The target was the FR47-like protein from Pseudosporangium ferrugineum: MPSPSPRRAAVTSFPGYVAVAADVDRGWLDSWTGDGGLGAPLSPSFLCALEEILRLEAGSIDAVVLAPPLDGDPPMELTPLDAGTHPRLVRARRYRTGVRAWSCGPAILVIGRGLAGRWEVAVEVDEPARNRGLGRSLARAARHLVPDGRPLWAQVAPGNAASLRAFLAAGYTPVGAEVLLLPREFPGAVAAVP

The starting binder was a nanobody, numbered sequentially along its chain: QVQLVESGGGLAKPGGSLRLSCVATGTNFRILSAGWYRQAPGKDRELVAEITSSGSTIYADSVKGRFTISRDDAKNAVYLQMSDLKSEDTAVYYCNILVEKYSRRRTRPSEYWGQGTRVTVSS

Structure prediction before any mutation:
């Protein structure tokens, strides 16, 4: 059985502006936004309607943070990782292109091109080493590594207060919230899970 | 400044082969990573293949086993060997590179896109 191409959608809410990246009829979309409410596109009723019409599943509503680039070399040593084969990078590749990654001891820094071509960062620190400031240092170091001096974006899951604090301390500013809608997973159906 | 010259596109029959080339010209740079992307009419641009600075490769599922990306750092060139072509491979193909310019110990790369080369697969 041929698999259909993966489909995805996203709803991103900014102050005074909402972006809906979805393959839906414009008239249907307008029926939901006709009152001009700034919170409606992230409402449970709208997201459920999107899931039904697209046959996708909404994930968490993440905080979106953004930082300007920093000039010069990162103020720490980073060891480049082979983005093509490293086990921790397989997930990054499902939804990002141009992925580059580095290690710093028990931590990994990943930068990739995400939705709408924006450069996005993720930081992972192994559990024994967490809460030692390494996440903050890597999030700040990433600002030196973004191509062409472009802004650097991050999404932070709800409830991950440590990660949010690290990004804020590294000079990132909250700018909105975002939810991705992705194909539903079936038991025993594995596309490329490592 | 770095400039990209793409070549090798054109018309092919199903089951045929084409080889795309992307040559980066300029001074005092190296290619960190490179990729080929494609855009069919009415569709979004999608990744076809990427190659890292260490030579590791990544392919879209739709082209695995049929396409091969490679690089030649002495020529600052990136290639896409396309075999067993299908009508679904019809698209405009774009080269993308990230480069590091050797000026005063910079680590921030610059991104360049080619102008695109058309590949048409039809009987």

Every structure and outcome described here is a computed view of the interface, and none was measured in a laboratory.

Step 1 swapped T to W at position 52 in the binder's CDR2, where threonine only grazed target D82 and G84. The variant's predicted engagement with the target faded sharply, and the swap was dropped. No reliable pose emerged, possibly because the indole was too large to fit beside that target loop.

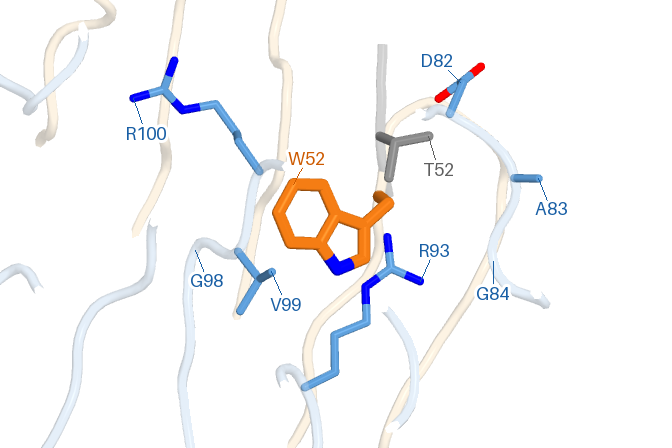
T to W at position 52 near target D82, G84 and R93, with the old side chain gray, the new one orange and target residues blue. The close-ups each come from a single predicted structure, whose polar contacts are dashed; the text follows the consensus of the predictions, so the two can differ.

Step 2 swapped E to T at position 50 in CDR2, where glutamate hydrogen-bonded to the backbone of target G98. The modelled grip was far looser than that of the running best, still the starting design. The complex could not be placed with confidence. Threonine was probably too short to reach the backbone.

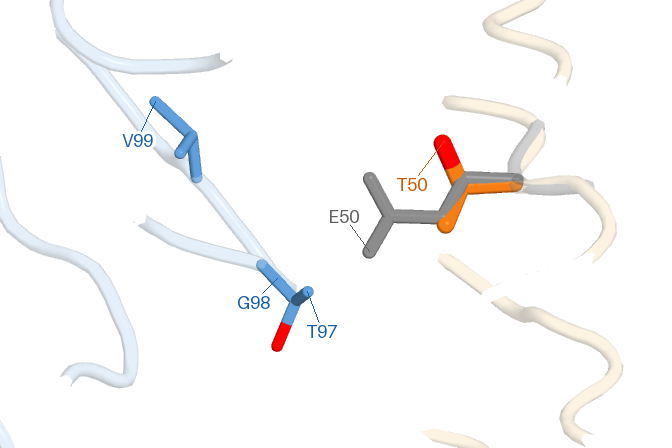
E to T at position 50, overlaid on the earlier pose beside target T97, G98 and V99.

Step 3 swapped L to K at position 98 in CDR3, where leucine packed against target W119 and P147. Predicted engagement waned steeply, and leucine stayed. No dependable pose was found. Lysine likely brought an unwelcome positive charge into a nonpolar contact flanked by target R100 and R113.

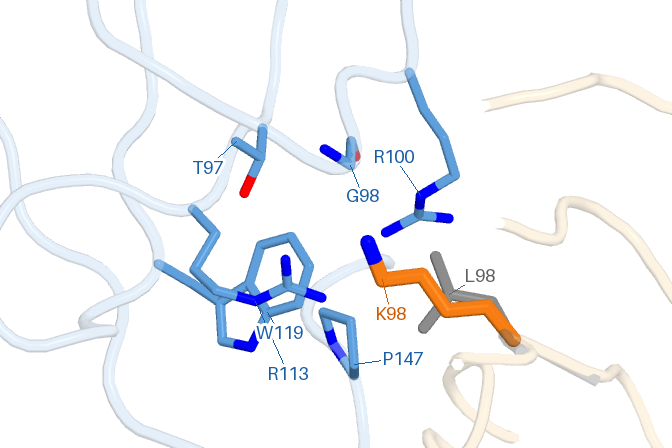
L to K at position 98, overlaid on the earlier pose among target R100, R113, W119 and P147.

Step 4 swapped R to Q at position 108 in CDR3. Arginine formed a salt bridge with target D71, hydrogen-bonded to the L70 backbone and lay along V146 through G149. Engagement likely remained about steady, and the running best stood. Glutamine merely brushed target D148 and G149, suggesting that arginine's extensive contacts contributed little overall.

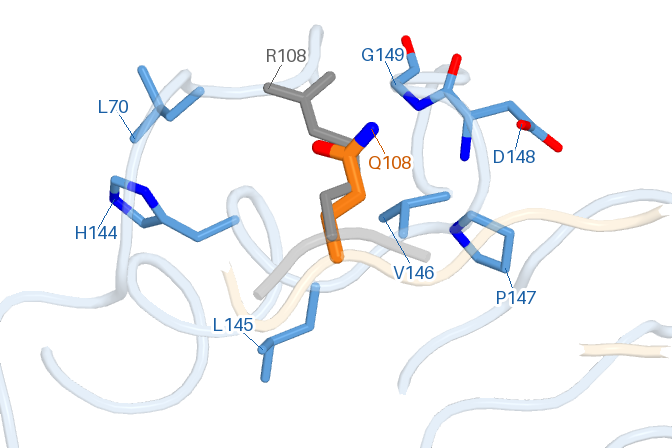
R to Q at position 108, with target L70 and H144 through G149.

Step 5 combined S to R at position 54 in CDR2 with R to N at position 108. Serine hydrogen-bonded to target D82, and arginine held its contacts with target L70, D71 and V146 through G149. The predicted grip was much looser, and neither swap was kept. No credible pose formed. Since position 108 had tolerated glutamine, crowding at position 54 was a plausible cause, but neither swap was tested alone.

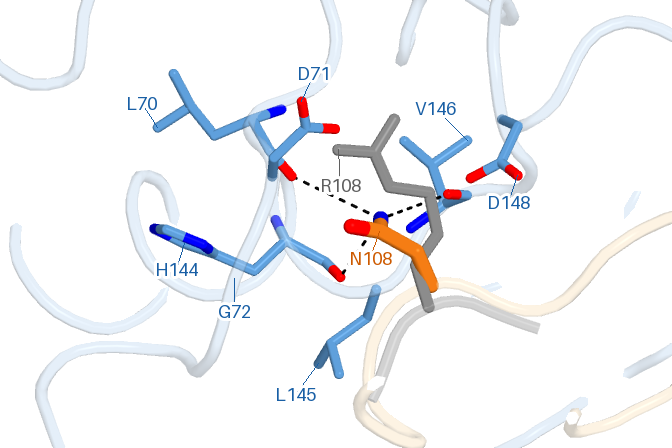
R to N at position 108, with target L70, D71, V146 and D148.

Step 6 swapped P to Y at position 109 in CDR3. Proline packed against target R100 and P147 and shared a backbone hydrogen bond with D148. Computed engagement intensified, and the variant became the running best. Tyrosine kept the backbone bond and packed against target P147 and the helical residue L145. The pose shifted, and binder R108 lost its contacts with target L70, D71 and G149. The aromatic ring's cover of a nonpolar patch may have outweighed those losses.

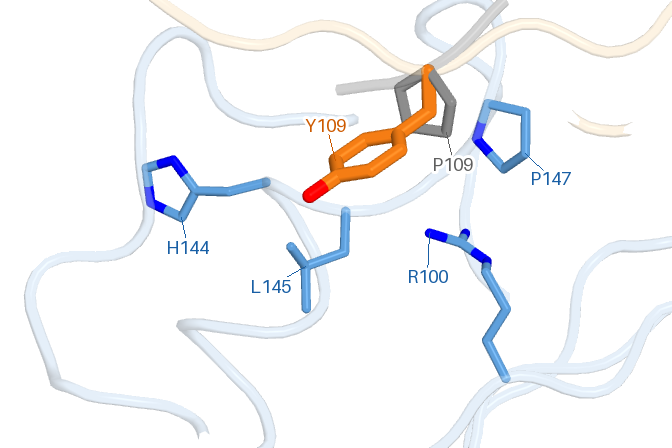
P to Y at position 109, with target R100, H144, L145 and P147.

Step 7 combined L to I at position 98 with Y to R at position 102, both in CDR3. Leucine by then rested on target R100 and P147, while tyrosine had no persistent target contact. Engagement likely strengthened, and both swaps were carried forward. Isoleucine packed against target G98 and W119, and arginine made no lasting contact. The pose shifted again. Binder S54 traded its hydrogen bond to the target D82 side chain for packing and a bond to that residue's backbone, and the binder T107 backbone bonded to target D73. Isoleucine's branched shape may have fitted better, although the swaps' effects could not be separated.

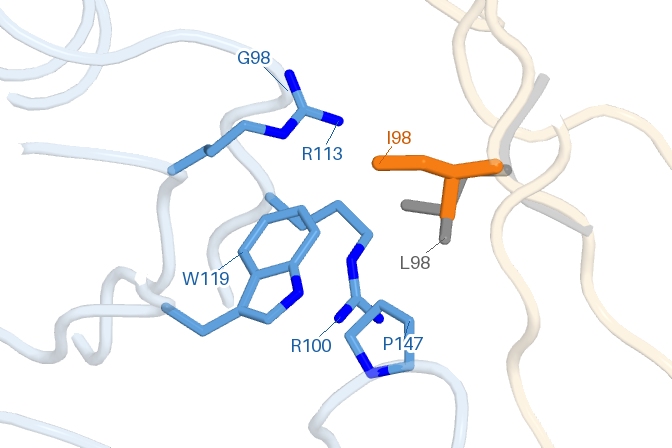
L to I at position 98, with target G98, R100, W119 and P147.

Step 8 swapped E to Y at position 50, where glutamate still bonded to the target G98 backbone. The modelled grip was far looser, and glutamate was retained. No trustworthy pose remained. With both a smaller and a larger replacement faring poorly, the site seemed to need glutamate's particular reach and hydrogen-bond-accepting carboxylate.

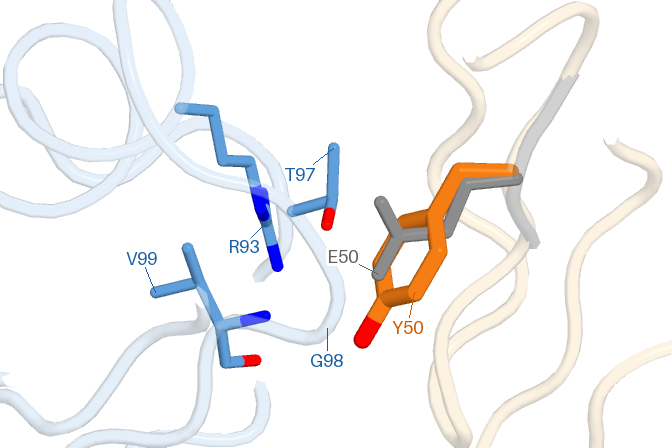
E to Y at position 50, overlaid on the earlier pose near target R93, T97 and G98.

Step 9 swapped S to V at position 33 in CDR1, where serine made only glancing contact with target G98. Predicted engagement intensified, giving a new running best. Valine packed against R100 on a target strand, while binder Y109 lost a contact with that residue. Binder T52 and S54 gained hydrogen bonds to target D82. Valine probably suited the nonpolar stem of the arginine and may have helped seat the neighboring CDR2.

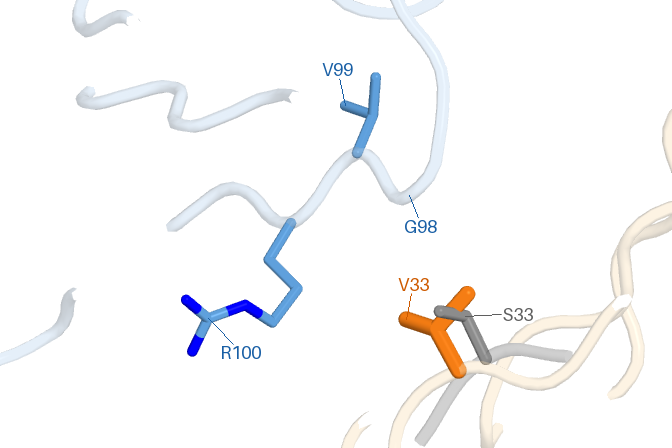
S to V at position 33, with target G98, V99 and R100.

Step 10 swapped S to E at position 53 in CDR2, where serine hydrogen-bonded to target D82. Engagement likely held about steady, and the swap was not adopted. Glutamate bonded to target D82 through its own backbone, which may explain why an acidic side chain was tolerated so near an aspartate.

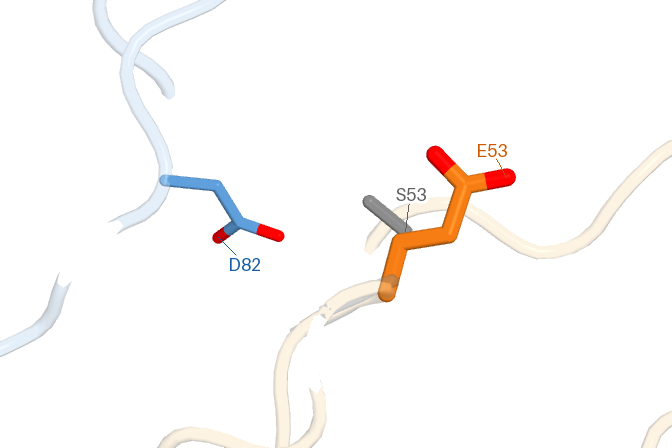
S to E at position 53, beside target D82.

Step 11 swapped T to A at position 57 in CDR2, where threonine had no sustained target contact. The predicted grip was about as tight as before, leaving the running best unchanged. Alanine skimmed target R93. Binder V33 and E50 gained packing against target G98 and T97, respectively, and the binder S56 backbone bonded to target R93. Binder T52 and S54, however, lost hydrogen bonds to target D82, so the gains and losses may have cancelled.

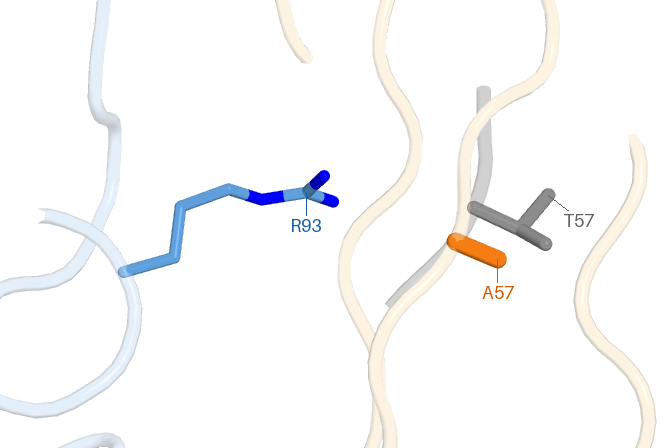
T to A at position 57, beside target R93.

Step 12 combined E to L at position 50 with Y to N at position 109. Glutamate bonded to the target G98 backbone, while tyrosine packed against target L145 and P147 and shared a backbone bond with D148. Computed engagement waned markedly, and both swaps were discarded. The binder took a different pose, with leucine against target L66 and P151 and asparagine against L115. Losing a polar anchor and an aromatic contact together probably unseated it, though each swap's share was unknown.

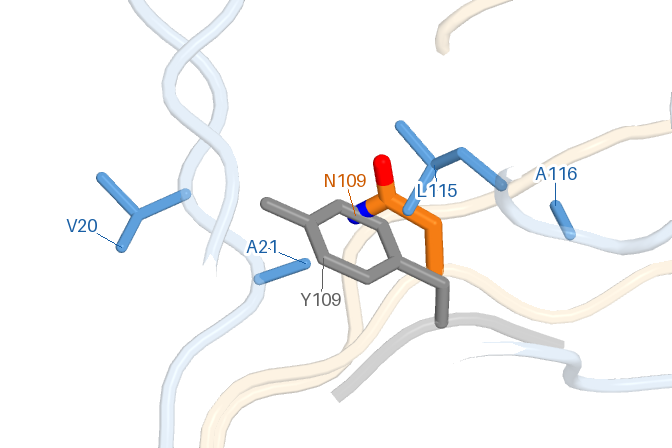
Y to N at position 109, with the old binder overlaid on the new pose near target V20, A21, L115 and A116.

Step 13 swapped E to A at position 111 in CDR3. Glutamate formed a salt bridge with target R113 and bonded through its backbone to D148, despite lying near that residue's like charge. Engagement likely fell steeply, and glutamate stayed. No pose could be assigned with confidence, suggesting that the salt bridge mattered more than any relief from repulsion.

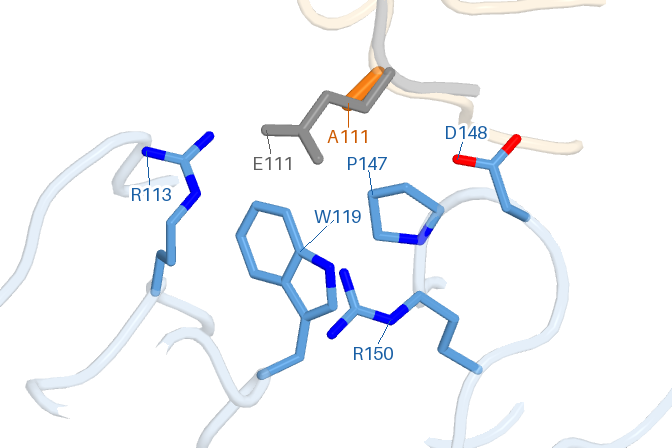
E to A at position 111, overlaid on the earlier pose near target R113, D148 and R150.

Step 14 swapped R to G at position 105 in CDR3, where arginine only brushed target D73. The modelled grip was essentially no tighter or looser, and the running best stood. Glycine made the same marginal contact, so the positive charge apparently added little.

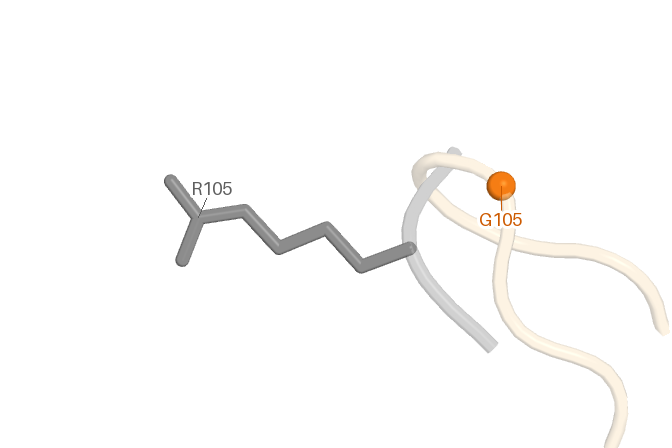
R to G at position 105, with no target residue close enough to be drawn.

Step 15 combined S to T at position 53 with S to R at position 110 in CDR3. The serines hydrogen-bonded to target D82 and D148, respectively. Predicted engagement persisted largely unchanged, and neither swap was kept. Threonine bonded to target D82 through its backbone, while arginine packed against D148 and formed a salt bridge with it. The pair seemed to exchange existing polar contacts for others of similar worth.

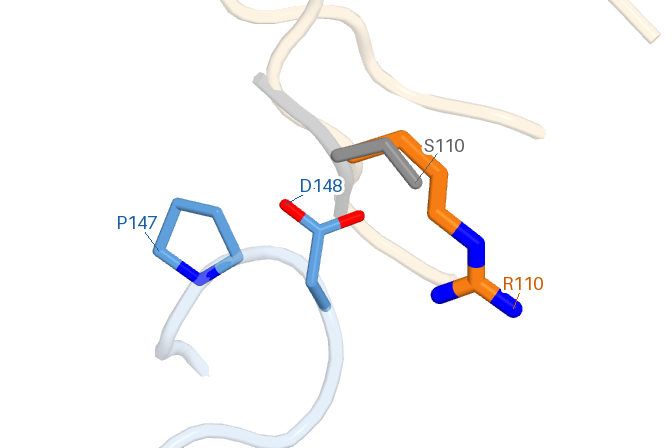
S to R at position 110, with target P147 and D148.

The best design overall came from step 9 and carried S to V at position 33, L to I at position 98, Y to R at position 102 and P to Y at position 109. Its interface was modelled with confidence, and it was predicted to bind far better than the start.

Its sequence was: QVQLVESGGGLAKPGGSLRLSCVATGTNFRILVAGWYRQAPGKDRELVAEITSSGSTIYADSVKGRFTISRDDAKNAVYLQMSDLKSEDTAVYYCNIIVEKRSRRRTRYSEYWGQGTRVTVSS

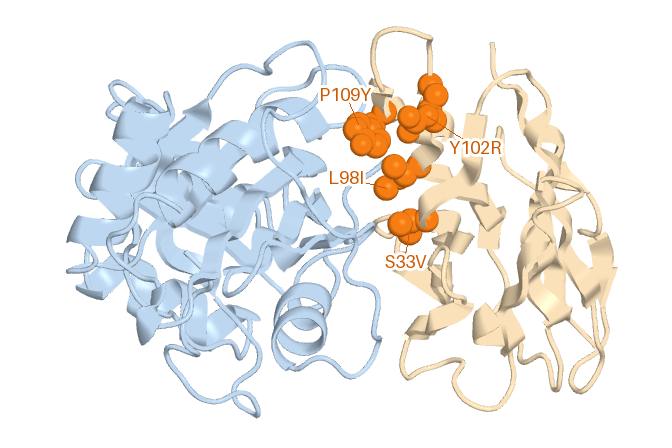
The whole final complex, with the target pale blue, the binder pale orange and side chains that differ from the start as orange spheres.

For this target, the predictions favored two acidic anchors on the binder: E50 against the target G98 backbone and E111 against target R113. They also favored nonpolar packing, with V33 on target R100, I98 on target G98, R100 and W119, and aromatic Y109 on target L145 and P147. Small polar residues at binder positions 52 and 54 suited target D82, and positions 109 to 111 hydrogen-bonded to target D148. Binder Y37, L47, I58 and N96 contacted target T97, R93 or R113 but were never varied.

Binder positions 53, 57, 105, 108 and 110 tolerated some substitution without predicted gain. The predictions argued against replacing either anchoring glutamate, placing a positive charge at position 98, or adding bulk at position 52 and, less certainly, position 54.